# Nanobody variants against ribosomal protein uL24

The surface this nanobody covers on bacterial large ribosomal subunit protein uL24 is built mostly from loops, with neighbouring strands completing it. It mixes charged side chains with small nonpolar patches.

Target sequence: MNVKKNDEVMVIAGKDRSTRGRPRRGRVLEVRADSDRIIVDGINTMRRAVRQTQRIRQAGIVESPGPIHVSNVMLVCPNCDAPTRVGHRVRSNGRKVRVCKKCGKDVDE

Starting nanobody (VHH) sequence: QLQLVESGGGLVQAGGSMRLSCAASRNTDDYSMGWHRQAPGKQRELVAKISDTIPMYADSVKGRFTISRDNTKNTVYLQMNSLKVEDTAVYYCAASDMFTLESYWGQGTQVTVSS

The predicted pose of the binder on its target:
């Protein structure tokens, strides 16, 4: 999976697909690698009943983003601001990093 | 063609505040909007951007600067607080079409922070 927490992604497929007049981008809040799903802020918003617990003082209805399949998004490169596929390279310290295929710069710090 | 016009720059004392505005000549719903700056002798750097709803900031300005946009006015703003001499630069408004990836730039507005 080439998407990580805190990446910006653009939705390119599914019910939340970006179109002219309604672009859909958001920050990845959670990655569920075992199911190839991600949670993207502001995307696939779901309403859930929440019962009172020790940490939740007031029962009610909460809205939160639901999971979407990773194939429905593309990474937005932080350097060139373009939706892009990524390659990989190994830095001199042995660390594998993602590389933007549009501008050629590293995506990871 | 999208035209961008910056305003609100000028001279301010360190610790002060300033608000920049960038007016676009047409609707910006399909654009990622942002502010970049270039200090004398330095490369242009991203300050802040806003694609849809979530702003992103350079580490050097986090907690001090706020980007916002009003798509009904086709305008993006940069609220700059707790200004430092190091913030002195020409500030450029930028727009990137999220679908074609064409980029548009304003002419820039000078921000000078004096001690």
């Amino acid at each position: 999976m080439n998407v990580k927490k805190n990446d910006e992604v653009m939705v390119i497929a599914g019910k939340d697909r970006s179109t002219r007049g309604r672009p859909r981008r958001g920050r990845v809040l959670e990655v569920r690698a075992d199911s190839d799903r991600i949670i993207v802020d502001g995307i696939n918003t779901m309403r859930r009943a929440v019962r009172q617990t020790q940490r939740i003082r007031q029962a009610g209805i909460v809205e939160s983003p639901g999971p979407i399949h990773v194939s429905n998004v593309m990474l937005v490169c932080p350097n060139c601001d373009a939706p892009t596929r990524v390659g990989h390279r190994v830095r001199s310290n042995g660390r594998k990093v993602r590389v933007c295929k549009k501008c050629g710069k590293d995506v990871d710090e | 063609q999208l035209q961008l016009v910056e305003s609100g720059g000028g001279l301010v004392q360190a610790g002060g505040s300033m608000r920049l505005s960038c007016a676009a000549s047409r609707n910006t719903d399909d654009y990622s909007m942002g502010w970049h700056r270039q200090a004398p002798g330095k490369q242009r750097e991203l300050v802040a951007k806003i694609s849809d709803t979530i702003p992103m900031y350079a580490d050097s300005v986090k907690g001090r600067f706020t980007i916002s946009r009003d798509n009904t006015k086709n305008t993006v703003y940069l609220q700059m607080n707790s200004l430092k001499v190091e913030d002195t630069a020409v500030y450029y408004c930028a727009a990137s079409d999220m679908f074609t990836l064409e980029s548009y730039w304003g002419q820039g507005t000078q921000v000078t922070v004096s001690s």

The target's strands contribute Glu8, Met10, Arg25 and Arg27, and its loops contribute Ser18 to Pro23, Pro78 to Pro83, and Lys102. Numbering runs sequentially along each chain and follows no antibody scheme.

All structures and binding outcomes here are computed predictions, not measurements. Each round changes the parent, meaning the best binder so far, and is judged against it.

## Round 1: F99T

Predicted binding after F99T is reduced, so the starting design stays the parent. The change replaces an aromatic ring in the binder's CDR3 with a small polar side chain. Neither design can be placed reliably on the target, so no contacts explain the difference.

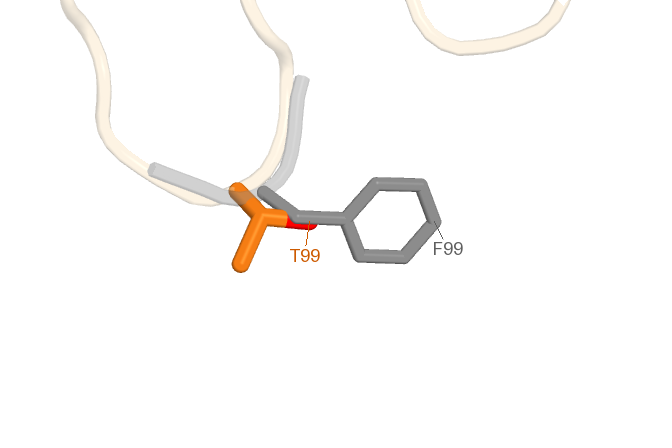
F99T, with the old binder laid onto the new pose and no target residue near enough to draw; close-ups show the old side chain in gray, the new in orange and target residues in blue. The close-ups each come from a single predicted structure, whose polar contacts are dashed; the text counts only contacts that most of the models share.

## Round 2: D29I/D52M

Set against the parent, D29I/D52M is predicted to bind far more tightly, and both changes carry forward. A well-defined pose appears, with Ile29 of CDR1 resting on target Gly21 and Pro23, and Met52 of CDR2 lying against target Pro23 and Arg25. Nonpolar side chains probably cover this proline better than aspartates, which are costly to remove from water. The share of each change is unresolved.

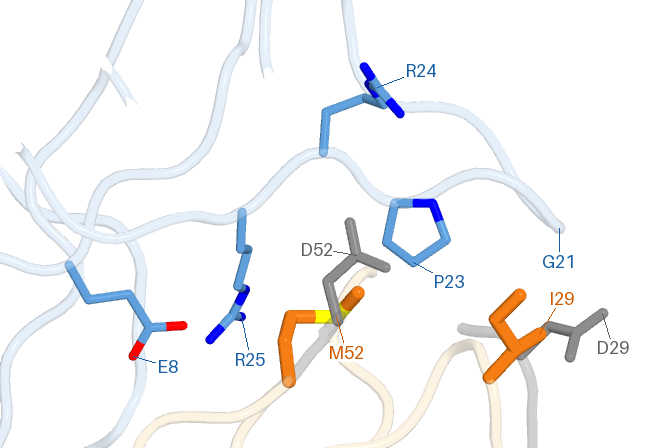
D29I and D52M with target Glu8, Gly21, Pro23, Arg24 and Arg25.

## Round 3: S51R

S51R goes down as a large predicted regression from the parent. The binder's Ser51, in CDR2, hydrogen-bonds to target Glu8 and Arg25, whereas the arginine variant has no dependable pose. Arginine could in principle pair with the glutamate, but it may be too bulky for a spot that a short hydroxyl side chain already reaches. Serine stays.

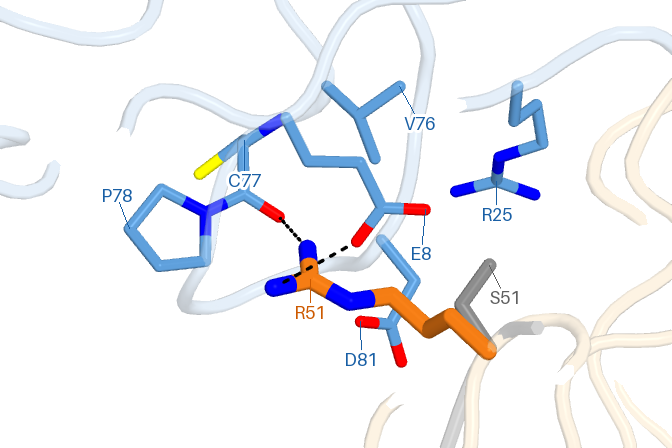
S51R beside target Glu8, Arg25, Pro78 and Asp81.

## Round 4: M98W

Under M98W, interaction with the target is expected to be strongly disfavoured, and the change is dropped. Met98 in CDR3 lies against target Pro23 and Arg25; with tryptophan, the binder's placement becomes uncertain. A flexible methionine can plausibly follow this surface in a way that a broad, rigid ring cannot.

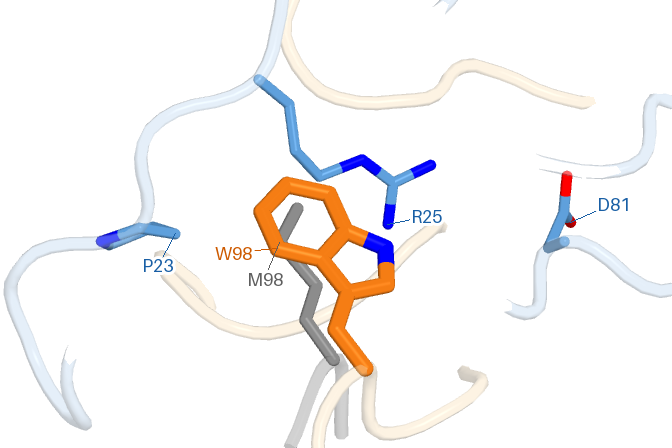
M98W with target Pro23, Arg25 and Asp81.

## Round 5: D30S

Modelled binding after D30S falls sharply, so the parent is kept. Asp30 in CDR1 sits against target Arg20, forms a salt bridge with it and hydrogen-bonds to the backbone of target Gly21. The serine variant finds no clear pose. The likely reason is that a short, neutral side chain cannot serve both the arginine and the neighbouring backbone.

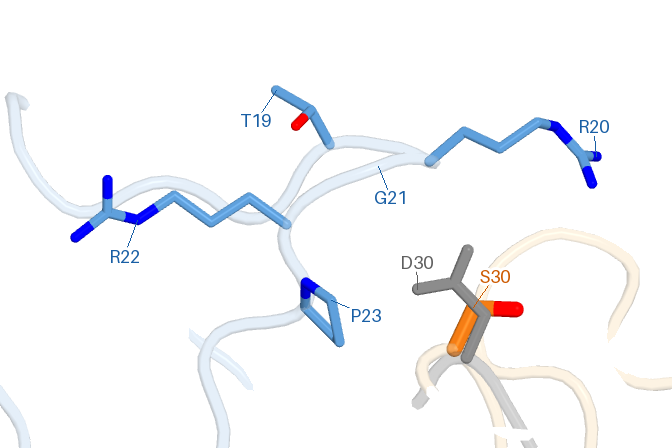
D30S and the target loop from Thr19 to Pro23.

## Round 6: F99M/L101D

Compared with the parent, F99M/L101D is predicted to bind far more weakly and is set aside. The parent's Phe99 spreads over target Met10, Ser18, Thr19, Arg20 and Pro23, while its Leu101 touches target Ala82. The variant cannot be placed with confidence. Losing the ring could be responsible, as could adding an acid near target Asp81.

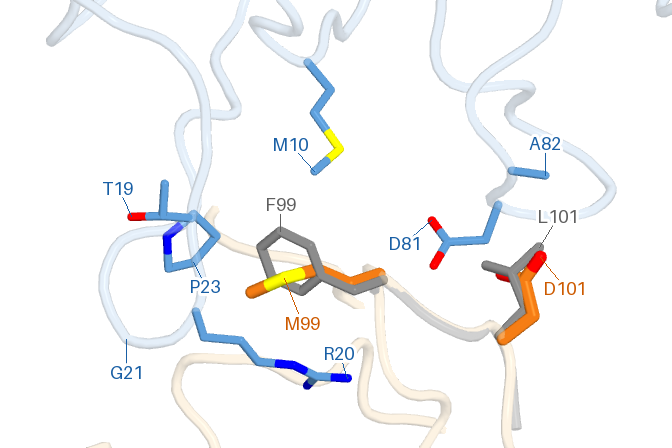
F99M/L101D laid onto the parent's pose, with target Met10, Arg20, Pro23, Asp81 and Ala82 among the residues drawn.

## Round 7: S32R

The entry for S32R is a predicted step back, and the parent stands. Ser32 in CDR1 hydrogen-bonds to target Asp81. Arginine lies against that residue and forms salt bridges with it and target Glu8, while the binder's Met98 gains a backbone hydrogen bond to target Arg25. However, the new positive charge also sits close to Arg25, and repulsion may outweigh these gains.

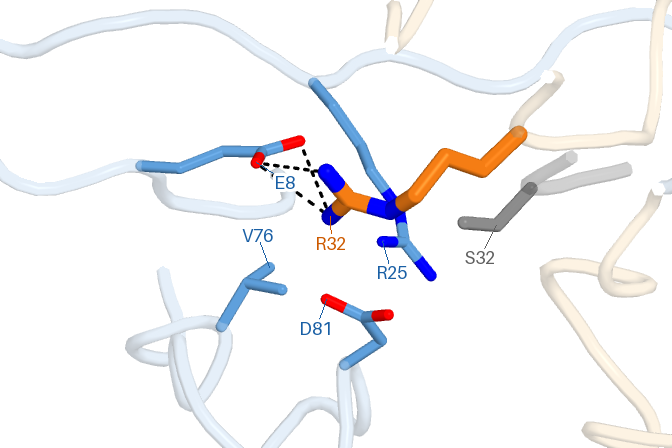
S32R among target Glu8, Arg25, Val76 and Asp81.

## Round 8: D97E

With D97E, the computed interaction is heavily disfavoured, so aspartate stays. Asp97 in CDR3 forms a salt bridge with target Arg20, but the glutamate variant has no reliable placement. The charge is the same and the side chain only one methylene longer, which suggests that the position of the carboxylate matters closely.

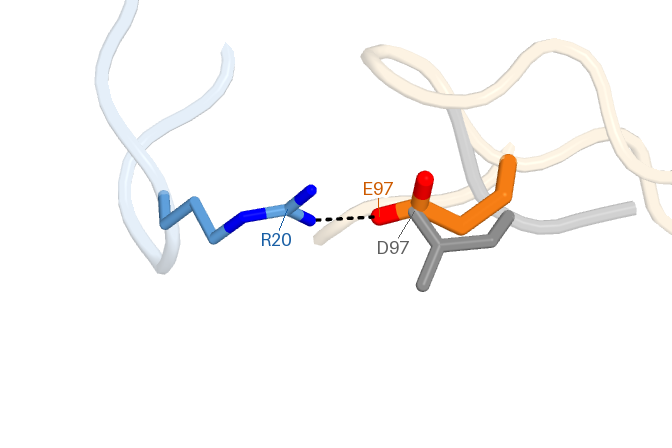
D97E next to target Arg20.

## Round 9: S32T

Predicted binding after S32T is greatly improved, and the variant becomes the parent. The binder's Thr32 keeps serine's hydrogen bond to target Asp81, fits against that residue and also hydrogen-bonds to target Arg25. Elsewhere, binder Ile54 gains contact with target Gly26, and binder Lys49 loses its packing against Asp81. Threonine's extra methyl probably fills a little space and orients the hydroxyl, without the charge that arginine brings.

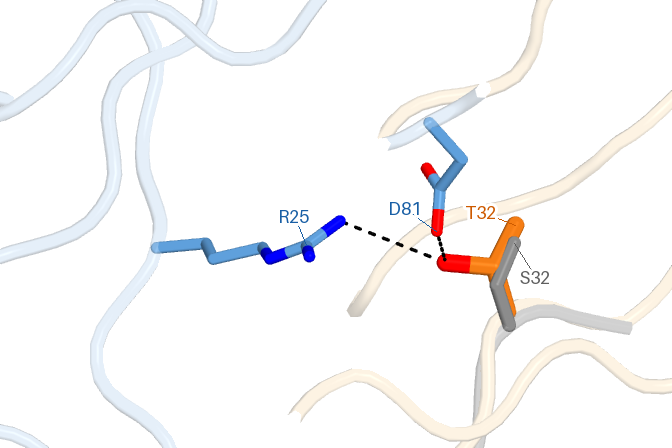
S32T with target Arg25 and Asp81.

## Round 10: I54V/M98H

Next to the parent, I54V/M98H is modelled as a much weaker binder, and neither change is kept. Ile54 in CDR2 touches target Glu8, Gly26 and Arg27, while the shorter valine reaches only Arg27. The binder's His98 meets target Pro23 and Arg25, as methionine does. The cost could come from valine's reduced reach, histidine's stiffer and more polar side chain, or both.

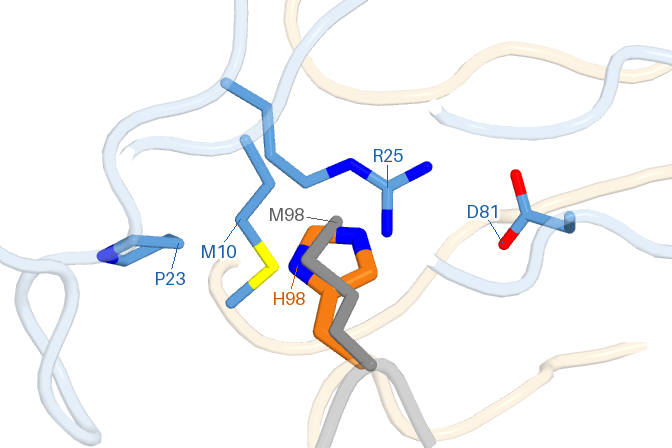
The M98H change with target Met10, Pro23, Arg25 and Asp81.

## Round 11: S51K

S51K registers as a large predicted setback and is discarded. The parent's Ser51 hydrogen-bonds to target Glu8 and Arg25, and no convincing pose emerges with lysine. As with arginine, a long positive side chain seems hard to accommodate in this setting, despite the acid nearby.

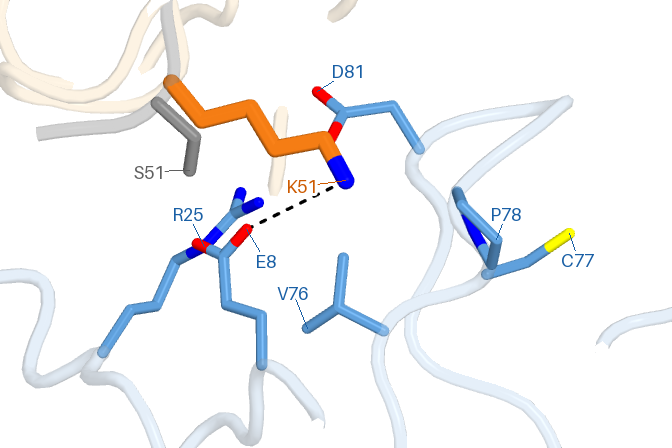
S51K beside target Glu8, Arg25, Pro78 and Asp81.

## Round 12: L101G

Under L101G, interaction with the target is predicted to be favoured, and the change carries forward. The binder's Leu101 rests on target Ala82, whereas glycine only grazes target Cys80 and Ala82.

The gains lie elsewhere: binder Lys49 and Ser96 settle against target Asp81, and Ser96 also hydrogen-bonds to it. In exchange, binder Thr32 loses its hydrogen bond to Asp81 and binder Met56 its contact with target Pro78. Removing the side chain may let CDR3 seat itself more comfortably on this loop.

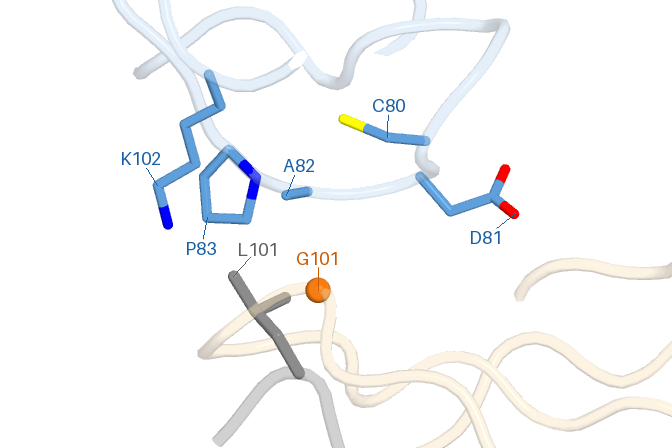
L101G with target Cys80 to Pro83 and Lys102.

## Round 13: S96M/F99Q

Computed binding after S96M/F99Q is much reduced, leaving the parent in place. The binder's Met96 merely brushes target Cys80 and Asp81, losing serine's hydrogen bond and close fit to Asp81. Binder Gln99 touches target Met10 and hydrogen-bonds to target Arg20, but gives up the ring's broad coverage. The backbone hydrogen bond from binder Thr100 to target Lys102 also goes. Either change could account for much of the loss.

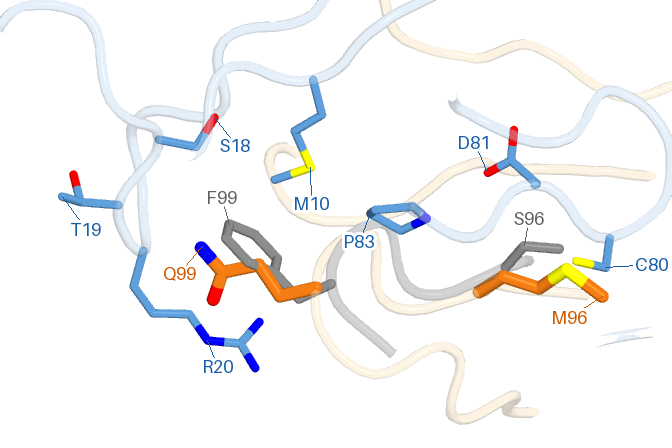
S96M and F99Q with target Met10, Ser18 to Arg20, Cys80, Asp81 and Pro83.

## Round 14: K49L

Relative to the parent, K49L is expected to bind far more weakly, so lysine is retained. Lys49 in CDR2 lies against target Asp81, forms a salt bridge with it and hydrogen-bonds to the backbone of target Pro78. Leucine makes no lasting contact. Binder Thr32 switches its hydrogen bond from target Arg25 to Asp81, and binder Ile54 leaves target Arg27. The lysine's charged tip appears to anchor this side of the interface.

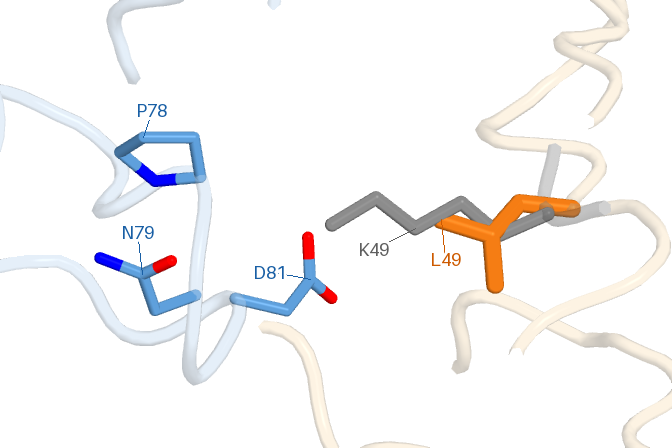
K49L with target Pro78, Asn79 and Asp81.

## Round 15: T32N/S51K

The entry for T32N/S51K is a predicted regression, and the parent is unchanged. The binder's Asn32 only skims target Arg25 and Asp81, which threonine engages directly. Binder Lys51 replaces serine's hydrogen bond to target Glu8 with salt bridges to Glu8 and Asp81. Meanwhile, binder Lys49 loses its hydrogen bond to target Pro78 and its packing against Asp81, and binder Met52 comes off target Pro23.

Lysine at 51 can therefore be accommodated in this background, unlike in round 11, but apparently at its neighbours' expense.

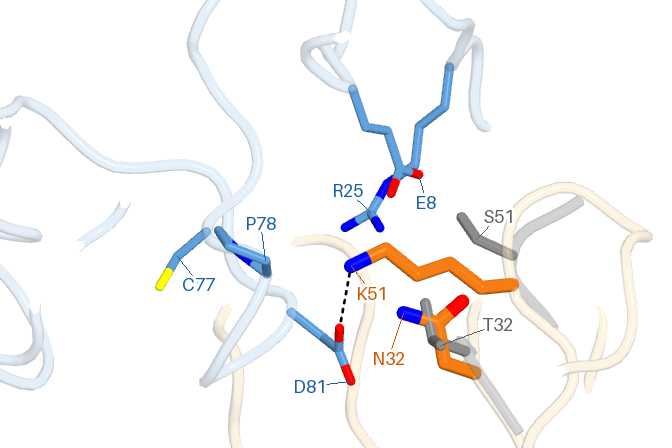
T32N and S51K among target Glu8, Arg25, Cys77, Pro78 and Asp81.

## Round 16: I29D/M98W

With I29D/M98W, the modelled interaction is strongly disfavoured, and the pair is dropped. The parent's Ile29 covers target Gly21 and Pro23, while its Met98 covers target Pro23 and Arg25 and makes a backbone hydrogen bond with the latter. The variant has no trustworthy pose. Since M98W alone does similar damage in round 4, the cost of restoring aspartate cannot be read from this result.

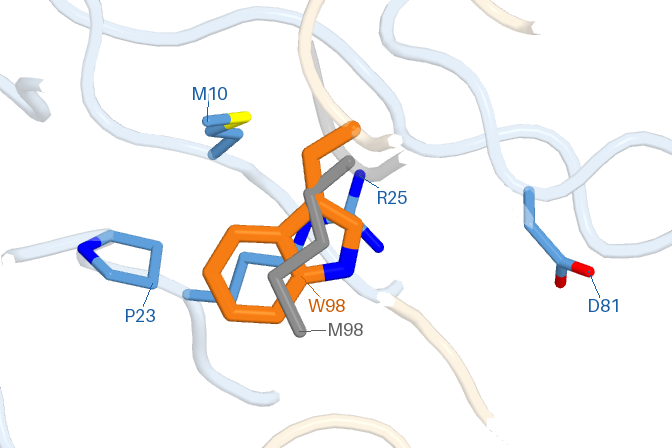
M98W in the variant laid onto the parent's pose, with target Met10, Pro23, Arg25 and Asp81.

## Round 17: D30E/D97K

Predicted binding after D30E/D97K drops steeply, so both aspartates stay. In the parent, each forms a salt bridge with target Arg20, and Asp30 also hydrogen-bonds to the backbone of target Gly21. The variant's placement is unresolved. Lengthening one acid and reversing the other's charge probably disrupts their shared hold on the arginine, though the two effects are not separated.

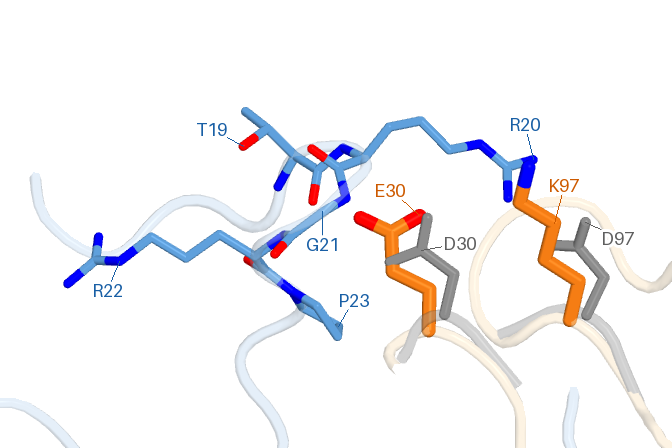
D30E/D97K laid onto the parent's pose, with target Thr19 to Pro23.

## Round 18: S51H

Against the parent, S51H is computed to bind more weakly and is not adopted. The binder's His51 keeps the hydrogen bond to target Glu8 and adds packing there. However, binder Thr32 loses its hydrogen bond to target Arg25, and binder Met52 and Ile54 lose contact with target Pro23 and Arg27, respectively. Extra bulk at 51 again seems to unsettle the surrounding fit.

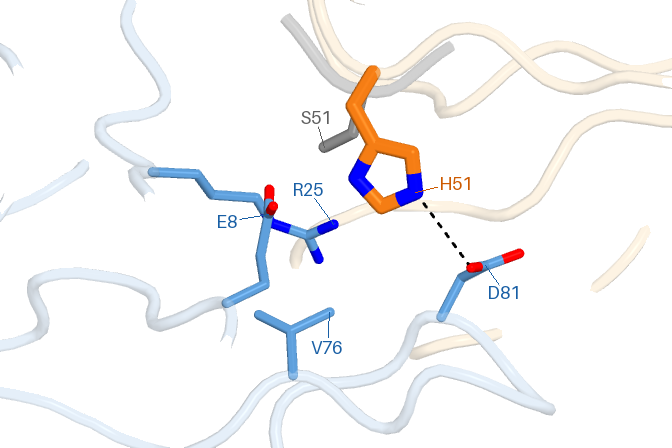
S51H with target Glu8, Arg25, Val76 and Asp81.

## Round 19: M98Q

M98Q goes down as a predicted decline from the parent, and methionine stays. The binder's Gln98 preserves the packing against target Pro23 and Arg25 and the backbone hydrogen bond, and adds a further hydrogen bond to Arg25. Binder Thr32 also regains its bond to target Asp81. Yet binder Lys49 loses its salt bridge and packing with Asp81, and binder Ile54 leaves target Arg27. These losses may outweigh the added hydrogen bonds.

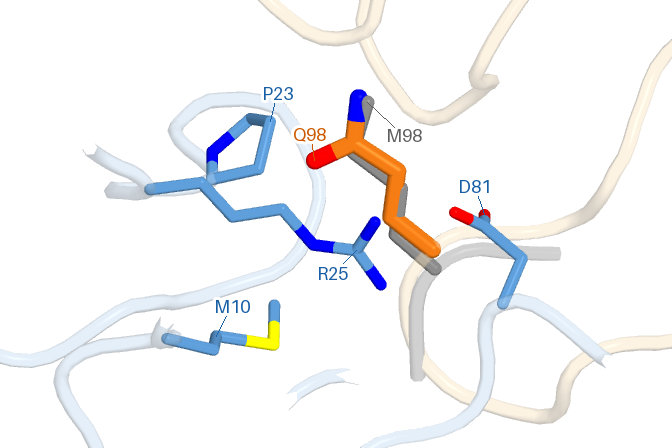
M98Q with target Met10, Pro23, Arg25 and Asp81.

## The best-ranked design

The best design of the series is the round 12 variant, which carries D29I/S32T/D52M/L101G. It is predicted to bind far better than the start, and its interface is modelled with confidence.

Final sequence: QLQLVESGGGLVQAGGSMRLSCAASRNTIDYTMGWHRQAPGKQRELVAKISMTIPMYADSVKGRFTISRDNTKNTVYLQMNSLKVEDTAVYYCAASDMFTGESYWGQGTQVTVSS

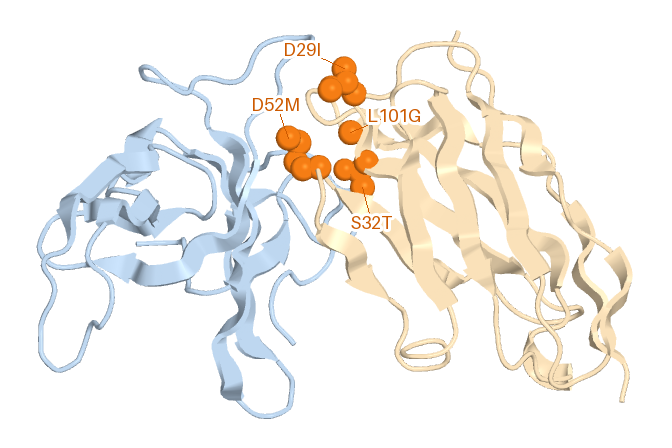
The whole final complex, with the target in pale blue, the binder in pale orange and the side chains that differ from the start as orange spheres.

## What this target wants from a binder

The predictions favour nonpolar cover around target Pro23, supplied by binder Ile29, Met52, Met98 and Phe99, with Ile54 reaching target Arg27. Flexible methionine is preferred to tryptophan or glutamine at 98, and phenylalanine to threonine at 99. The support for Ile29, Met52 and Ile54 comes only from paired changes.

Around that patch, they favour well-placed complementary charges: binder Asp30 and Asp97 for target Arg20, and binder Lys49 for target Asp81. Small hydroxyl side chains suit the polar region, with binder Thr32 meeting target Arg25 and Asp81, Ser51 meeting target Glu8, and Ser96 meeting target Asp81. The backbone of binder Thr100 holds target Lys102, and glycine is preferred to leucine at the adjacent position 101.

The predictions argue against bulky side chains at binder position 51, arginine at 32, removing the charge at 30 or 49, and lengthening the acid at 97. Several variants gain a salt bridge or hydrogen bond and still rank lower, so a new contact needs to be weighed against nearby like charges and the contacts it displaces.